# Mutating a nanobody against a YgiT-type zinc finger protein

The target was a YgiT-type zinc finger domain protein from Pseudomonadota.

Target sequence: MQKCEICGGREFRQEEVDDVFRVGSRYVLVEHIPATVCVQCGERSFDAATAESLRKRLNEGEQRSARKVELEVFAY

Starting nanobody, numbered sequentially along the chain: EVQLVESGGGLVQTGDSLRLSCAASGSVFSLLAYAWFRQAPGKQRELVARVGSDDKTYYADFAKVRFTISRDTAKQTVYLQMSSLRPEDTAVYYCAVKVGFERYWGQGTQVTVSS

Co-folded model of the target and the binder:
Amino acid sequence: MQKCEICGGREFRQEEVDDVFRVGSRYVLVEHIPATVCVQCGERSFDAATAESLRKRLNEGEQRSARKVELEVFAY
Amino acid sequence: EVQLVESGGGLVQTGDSLRLSCAASGSVFSLLAYAWFRQAPGKQRELVARVGSDDKTYYADFAKVRFTISRDTAKQTVYLQMSSLRPEDTAVYYCAVKVGFERYWGQGTQVTVSS
């Protein structure tokens, strides 16, 4: 029986999520990723095909259509 | 690279309260999901509480009444407020963060509850 690896819950829903990935020294936000989400704790997982597609796209470097946002970092 | 440093553990008595802190380094604190796990000697690591990037929280059954997870974005710190502590809460408590496909862990902080 399938259960959540983190909380042990057995109910899941399918939805699209936004998530953050690290590529070298950069953080990349990817929107609208198909995901399985544990109903109990909210932990997300991606099936093998989705994970493979993500790895390939992230390793291709900067996408021509990607947009960038700036984050301000302050030291006190 | 994301680094996590837990603090606030120690030796306390049954019934005491304790607040654990997890200082996170890195630039995207508010976009990530954080969790506290614990591991008692001879047992598997288990989830205590989780807070998502949307601020939704989840608590394991043993923690629902007595523990509260929270975060302070300005300080880039995740907290676990523990109350009504019992000897069975004795464990090393770990802060964790998920980035992409991977979960990163702090070094852990020991909590020991004497009877």
């Amino acid at each position: 029986m399938q259960k959540c690896e983190i909380c042990g819950g057995r109910e899941f829903r399918q939805e699209e999520v936004d998530d953050v990935f690290r590529v070298g020294s950069r953080y990349v936000l990817v929107e609208h990723i198909p995901a399985t989400v544990c109903v109990q704790c909210g932990e997300r997982s991606f099936d093998a095909a989705t994970a493979e597609s993500l790895r390939k796209r992230l390793n291709e470097g900067e996408q021509r259509s990607a947009r960038k946002v700036e984050l301000e970092v302050f030291a006190y | 690279e994301v680094q996590l440093v837990e603090s606030g553990g120690g030796l306390v008595q049954t019934g005491d309260s304790l607040r654990l802190s997890c200082a996170a380094s890195g630039s995207v604190f508010s976009l990530l999901a954080y969790a506290w796990f614990r591991q008692a000697p001879g047992k598997q690591r288990e989830l205590v509480a989780r807070v998502g990037s949307d601020d939704k929280t989840y608590y394991a059954d043993f923690a629902k009444v007595r523990f509260t997870i929270s975060r302070d974005t300005a300080k880039q710190t995740v907290y676990l407020q523990m109350s009504s502590l019992r000897p069975e809460d004795t464990a090393v408590y770990y802060c964790a963060v998920k980035v992409g496909f991977e979960r990163y862990w702090g070094q852990g902080t020991q909590v020991t509850v004497s009877s």

All structures and effects on binding are computed estimates that have not been tested experimentally.

## Trial 1: F101→M

F101→M was predicted to outperform the starting design and became the reference, the best design so far. In the binder's CDR3 loop, phenylalanine had rested against target F21, F46, A51, L54 and R55. Methionine kept only the first three, while binder K98 gained packing against target E43. A flexible side chain may have fitted this hydrophobic patch more comfortably than a rigid ring.

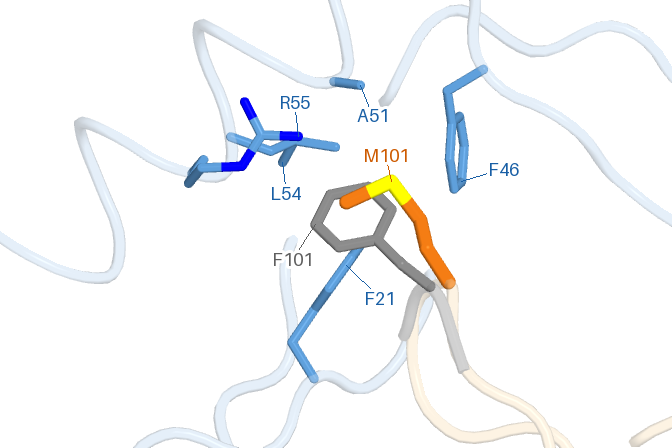
F101→M near target F21, F46, A51, L54 and R55, with the old side chain gray, the new one orange and target residues blue. Only one of the repeated predictions is pictured each time, with dashes for its possible hydrogen bonds; the discussion ignores those that don't recur across predictions.

## Trial 2: V99→I

Applied to this binder, V99→I was predicted to be neutral for binding, so the reference stayed. Valine in CDR3 had touched target F21, R22 and Y27. Isoleucine, similarly branched but one carbon larger, kept both aromatic partners and lost R22, apparently an even trade.

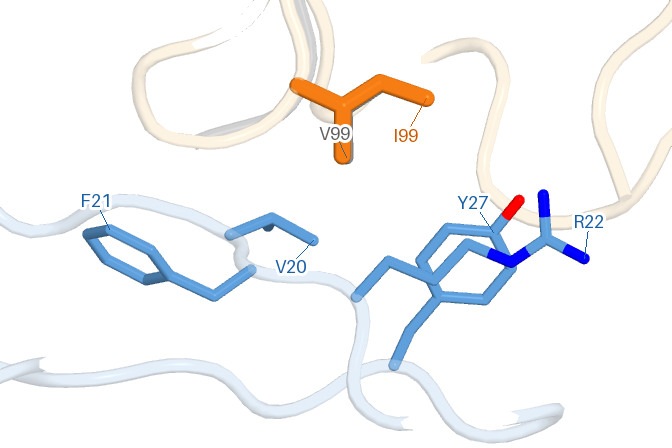
V99→I beside target V20, F21, R22 and Y27.

## Trial 3: L32→N

Modeling of L32→N indicated severely impaired binding, and it was dropped. Leucine in CDR1 had lain against target V20, whereas the variant had no reliable bound structure. A polar amide was probably a poor substitute for leucine's shape and nonpolar surface.

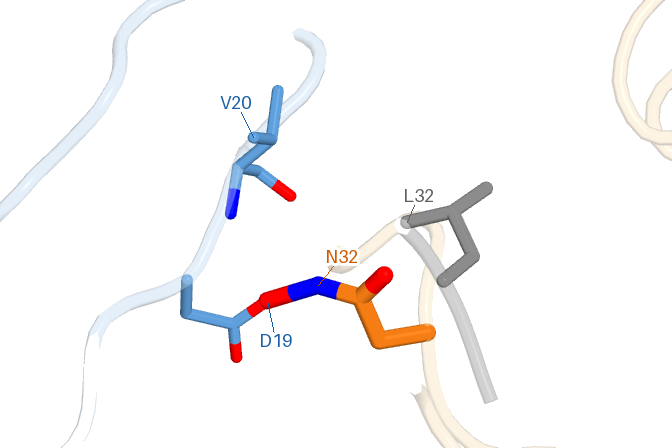
L32→N near target D19 and V20.

## Trial 4: L31→D, Y58→W, R103→M

The set L31→D, Y58→W and R103→M fell far below the reference in the predictions. Binder L31 had touched target V20, and R103 had formed a salt bridge with target E43. In CDR2, Y58 had covered target C7, Q40 and C41 and hydrogen-bonded to Q40. The variant could not be placed confidently, and the added acid, larger ring and lost positive charge were all possible causes.

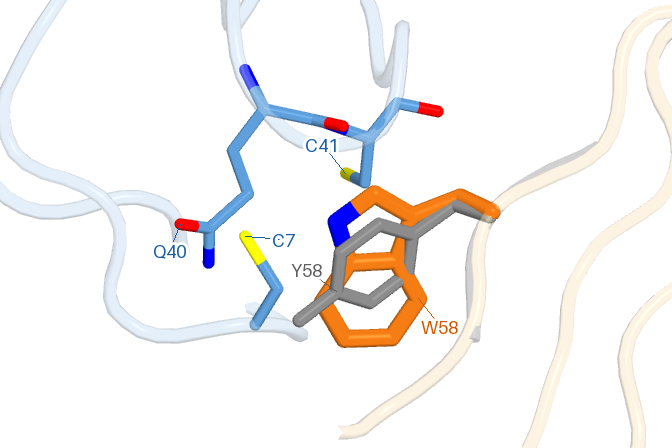
Y58→W overlaid on the reference pose, with target C7, Q40 and C41.

## Trial 5: L32→H, M101→L, R103→Y

Together, L32→H, M101→L and R103→Y were predicted to be highly detrimental, and none was kept. They altered the binder's contacts with target V20, the F21 patch and E43, respectively, and no dependable complex emerged. Trial 3 made a polar residue at position 32 a suspect, but the three effects could not be separated.

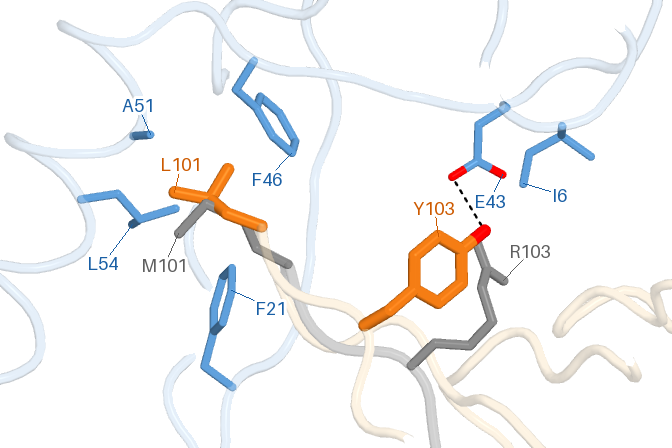
M101→L and R103→Y among target I6, F21, E43, F46, A51 and L54.

## Trial 6: V28→W

For V28→W, the model gave weaker binding, and valine was retained. Both side chains met target Y27 from CDR1, so the much larger indole found no new partner. Its bulk may have been awkward here, although the contacts alone did not explain the decline.

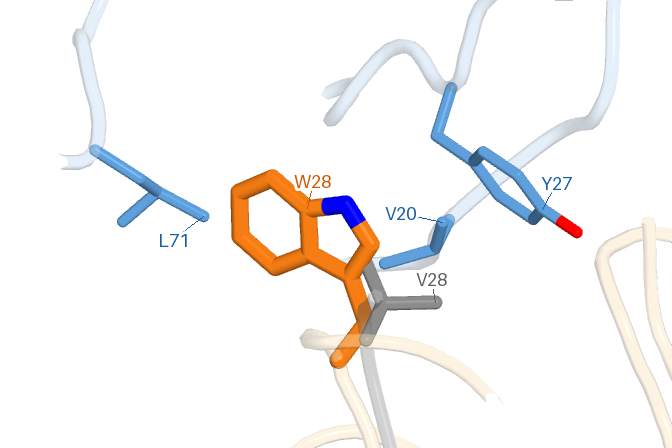
V28→W near target V20, Y27 and L71.

## Trial 7: L32→M

L32→M was predicted to underperform the reference by a wide margin. Methionine lay against target Y27 instead of V20. Elsewhere, binder R50 lost its packing and backbone hydrogen bond with target G42, and binder K98 lost its packing with target E43. Hydrophobicity was evidently insufficient at position 32, where leucine's branched shape may have helped seat the wider interface.

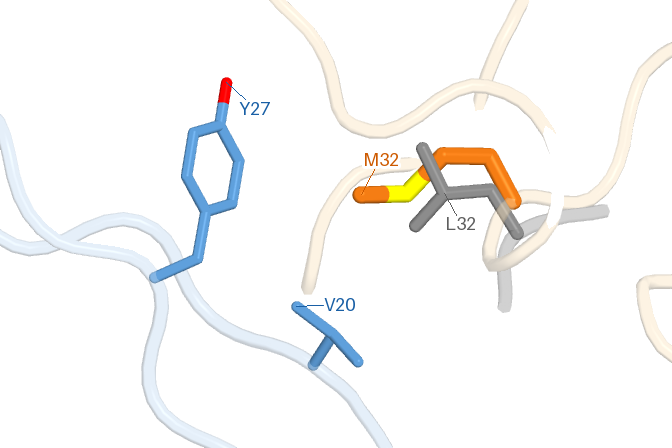
L32→M with target V20 and Y27.

## Trial 8: L32→I, G100→D, R103→Y

In combination, L32→I, G100→D and R103→Y were predicted to harm binding and were discarded. Isoleucine still touched target V20. Aspartate preserved glycine's backbone hydrogen bond with V20, reached target F21 and R22, and hydrogen-bonded to the R22 backbone. Tyrosine contacted target I6 and E43 but replaced the E43 salt bridge with a hydrogen bond.

Binder L47 and Y58 also shifted from target C7 toward C41 and G42, respectively, and binder R50 lost its hydrogen bond to G42. These losses may have outweighed the new contacts.

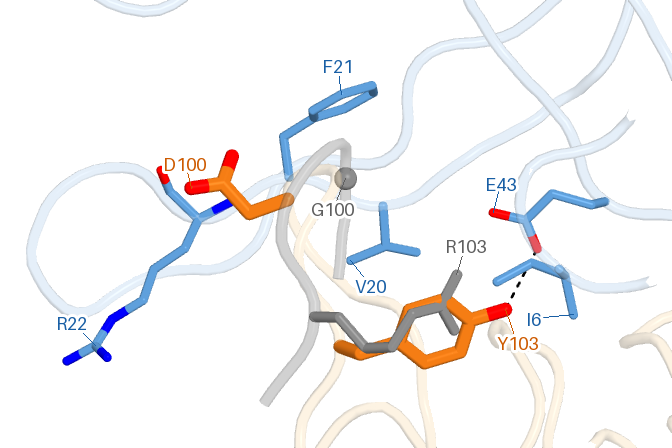
G100→D and R103→Y with target I6, V20, F21, R22 and E43.

## Trial 9: L31→P, L32→K, Y58→W

Modeling of L31→P, L32→K and Y58→W pointed to much poorer binding, leaving the reference unchanged. Both leucines facing target V20 were replaced, along with the tyrosine over target C7, Q40 and C41, and no credible pose resulted. Proline restricts a loop's backbone and lysine suits a nonpolar contact poorly, but neither was tested alone.

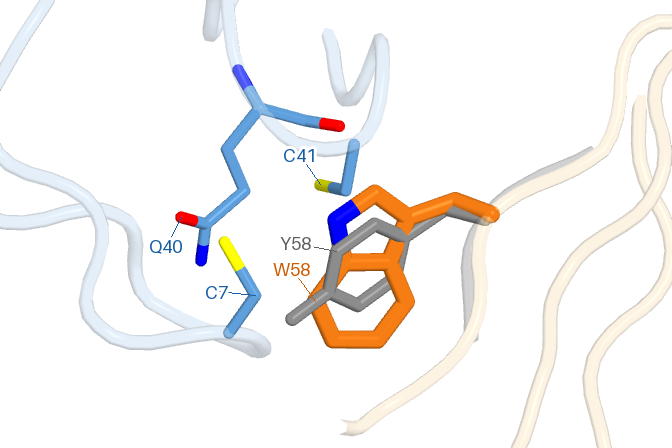
Y58→W superimposed on the reference pose near target C7, Q40 and C41.

## Trial 10: Y58→L, K98→Y, V99→W

Against the reference, Y58→L, K98→Y and V99→W were predicted to fare far worse. Binder K98 had made a salt bridge with target E43 and a hydrogen bond to the target's R44 backbone. The set removed that charge, removed the hydroxyl of binder Y58 and put a large ring where valine had met target F21, R22 and Y27. Any of these could explain why the placement became uncertain.

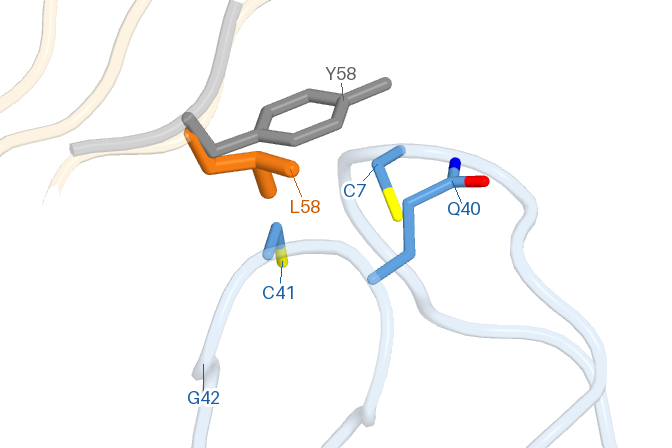
Y58→L overlaid on the reference pose, with target C7, Q40, C41 and G42.

## Trial 11: V99→P

On its own, V99→P was predicted to be very damaging and was rejected. Valine had fitted against target F21, R22 and Y27, but proline yielded no trustworthy complex. Proline lacks a backbone NH and restricts chain geometry, so it may have distorted the loop just where binder G100 hydrogen-bonded to the backbone of target V20.

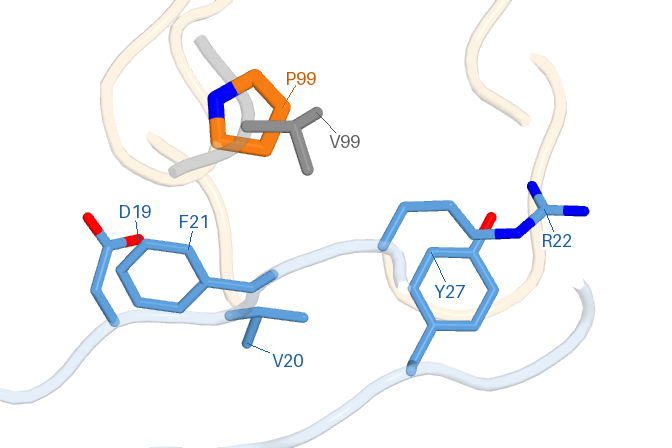
V99→P near target D19, V20, F21, R22 and Y27.

## Trial 12: L32→D, V99→L, R103→Y

The model gave greatly impaired binding for L32→D, V99→L and R103→Y, and the reference stood. The set introduced an acid where leucine had met target V20, changed the branching beside target F21 and removed a salt bridge to target E43. No binding arrangement was well supported. Given the sensitivity of position 32, this said little about leucine at 99.

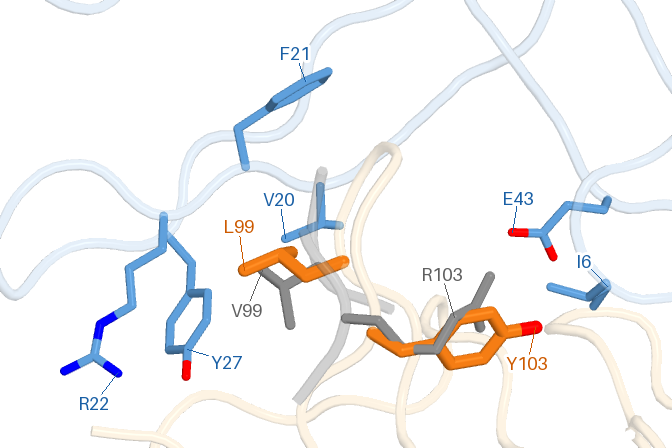
V99→L and R103→Y laid onto the reference pose, with target I6, V20, F21, R22, Y27 and E43.

## Trial 13: G26→V, S27→V, F29→I

G26→V, S27→V and F29→I were predicted to outperform the reference, and this variant replaced it. In CDR1, glycine had made no lasting contact and serine had only grazed target Y27 and L71. Binder V26 now met target Y27, and binder V27 met target V73. Position 29 had no stable partner before or after. Extra nonpolar contact or a reshaped loop may have helped, but no single mutation could be credited.

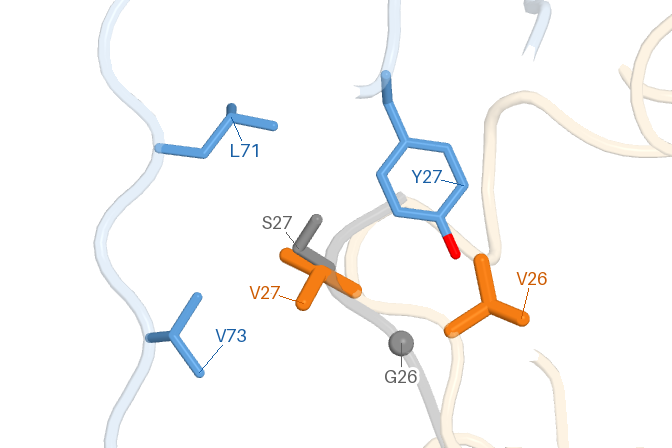
G26→V and S27→V with target Y27, L71 and V73.

## Trial 14: V27→R

Applied to the new reference, V27→R was predicted to be neutral and was not adopted. Valine had packed against target V73, which arginine only brushed. That contact therefore seemed dispensable, perhaps because the position was exposed enough to leave a charge in solvent.

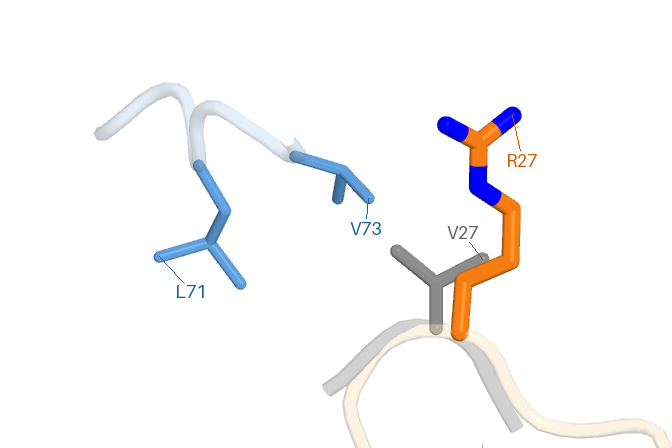
V27→R near target L71 and V73.

## Trial 15: V28→I

Modeled binding with V28→I was essentially unaltered, so valine remained. The side chain exchanged target Y27 for target L71, one hydrophobic partner for another. Together with trial 6, this suggested room for modest growth but not for tryptophan.

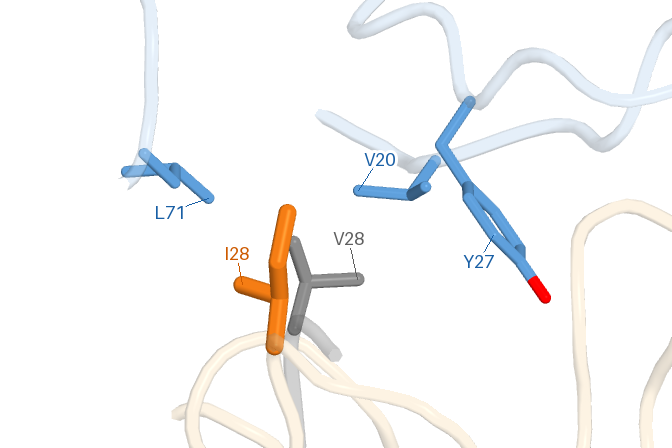
V28→I beside target V20, Y27 and L71.

## Trial 16: L31→N, S53→N, V99→I

The set L31→N, S53→N and V99→I surpassed the reference in the predictions and was carried forward. Binder position 31 gave up its contact with target V20. In CDR2, asparagine at 53 settled against target R44, which serine had scarcely reached. Isoleucine at 99 again kept target F21 and Y27 without R22, and binder R50 gained packing with target E43.

V99→I had been neutral in an earlier background, hinting that the asparagines contributed, though neither was isolated. Leucine at 31 was evidently replaceable.

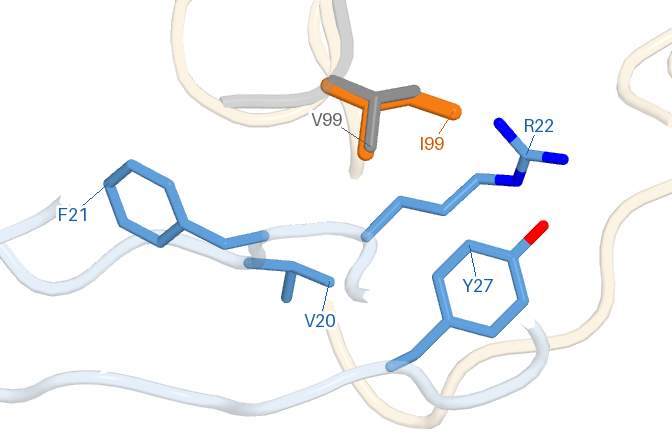
V99→I with target V20, F21, R22 and Y27.

## Trial 17: R50→E, Y58→R, G100→Y

Jointly, R50→E, Y58→R and G100→Y were predicted to be strongly detrimental and were dropped. Binder R50, in CDR2, had hydrogen-bonded to the backbone of target C41 and G42 and formed a salt bridge with E43. Glutamate would be expected to repel that acid. The set also replaced the ring over target C7, Q40 and C41 and added bulk beside target V20, so the lack of a convincing pose had several possible causes.

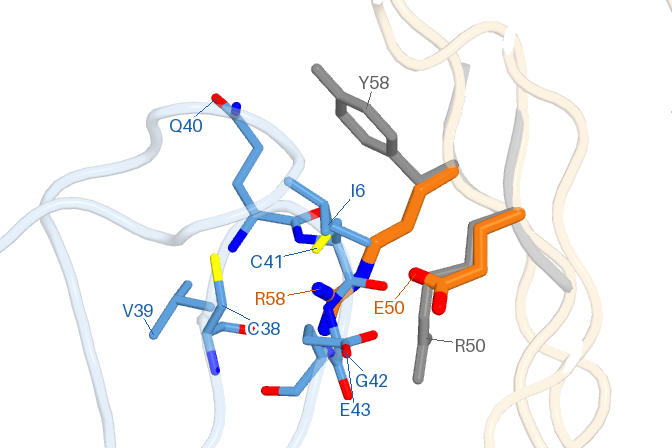
R50→E and Y58→R overlaid on the reference pose, with target I6 and C38 through E43.

## Trial 18: L32→A, R50→L, Y58→L

Modeling of L32→A, R50→L and Y58→L showed far weaker binding, and the reference was kept. Binder L32, by now only lightly touching target V20, was shortened. The two new leucines could not supply the side-chain hydrogen bonds of arginine and tyrosine to target Q40, C41 and G42, or the salt bridge to E43. The complex could not be modeled with confidence.

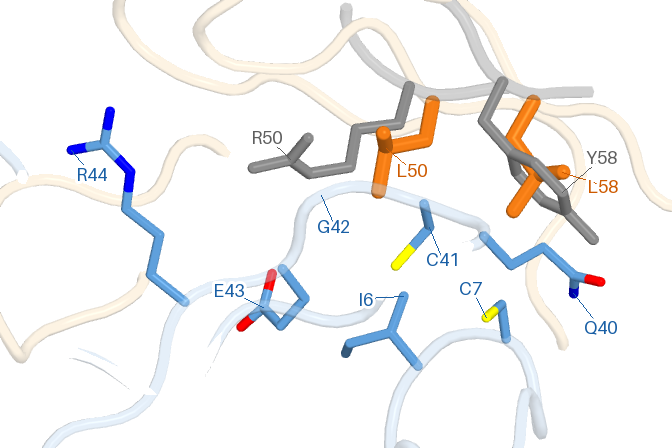
R50→L and Y58→L near target I6, C7 and Q40 through R44.

## Trial 19: R50→L

R50→L alone was predicted to underperform the reference and was not kept. Leucine retained packing against target C41 but lost the backbone hydrogen bonds and the E43 salt bridge. Binder Y58 also lost its hydrogen bond to target Q40. New contacts, from binder K56 to the target's V39 backbone and from binder R103 to target I6, apparently did not compensate. The decline was milder than in trial 18, suggesting that L32→A, Y58→L or both had added damage there.

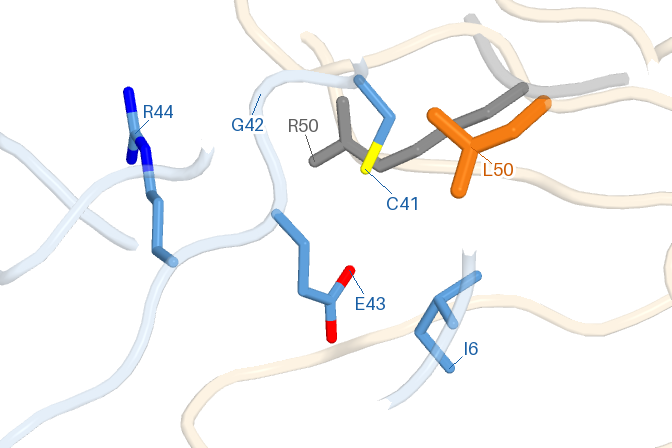
R50→L with target I6, C41, G42, E43 and R44.

## The resulting design and the target's preferences

The best design came from trial 16 and combined G26→V, S27→V, F29→I, L31→N, S53→N, V99→I and F101→M. It had a confidently modeled interface and was predicted to bind far better than the starting nanobody.

Final sequence: EVQLVESGGGLVQTGDSLRLSCAASVVVISNLAYAWFRQAPGKQRELVARVGNDDKTYYADFAKVRFTISRDTAKQTVYLQMSSLRPEDTAVYYCAVKIGMERYWGQGTQVTVSS

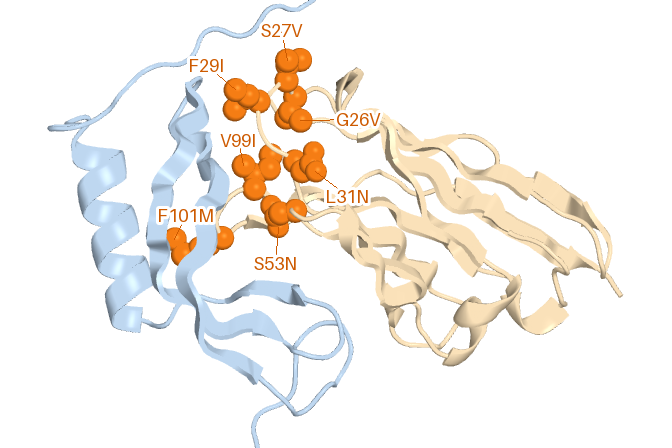
The final complex, with the target pale blue, the binder pale orange and side chains that differ from the start as orange spheres.

The predictions favored positive charge around target E43, supplied by binder R50, K98 and R103. The evidence was clearest for R50, which also hydrogen-bonded to the target backbone. Nearby, binder F37 and L47 covered target I6, binder N53 met target R44, and binder Y58 provided a ring and a hydrogen bond around target C7, Q40 and C41. Every replacement of Y58, K98 or R103 fared worse, though always alongside other mutations.

On the target's hydrophobic surface, the predictions favored methionine at binder position 101 against F21, F46 and A51, and valine or isoleucine at 99 against F21 and Y27. Between them, binder G100 held a backbone hydrogen bond to target V20. In CDR1, the models preferred leucine at 32, despite its light final contact, and valine or isoleucine at 28. Binder V27 and I29 ultimately reached target V73 and L71, although position 27 also tolerated arginine.

The clearest changes to avoid, according to the predictions, were asparagine or methionine at binder position 32, proline at 99, tryptophan at 28 and leucine in place of the arginine at 50.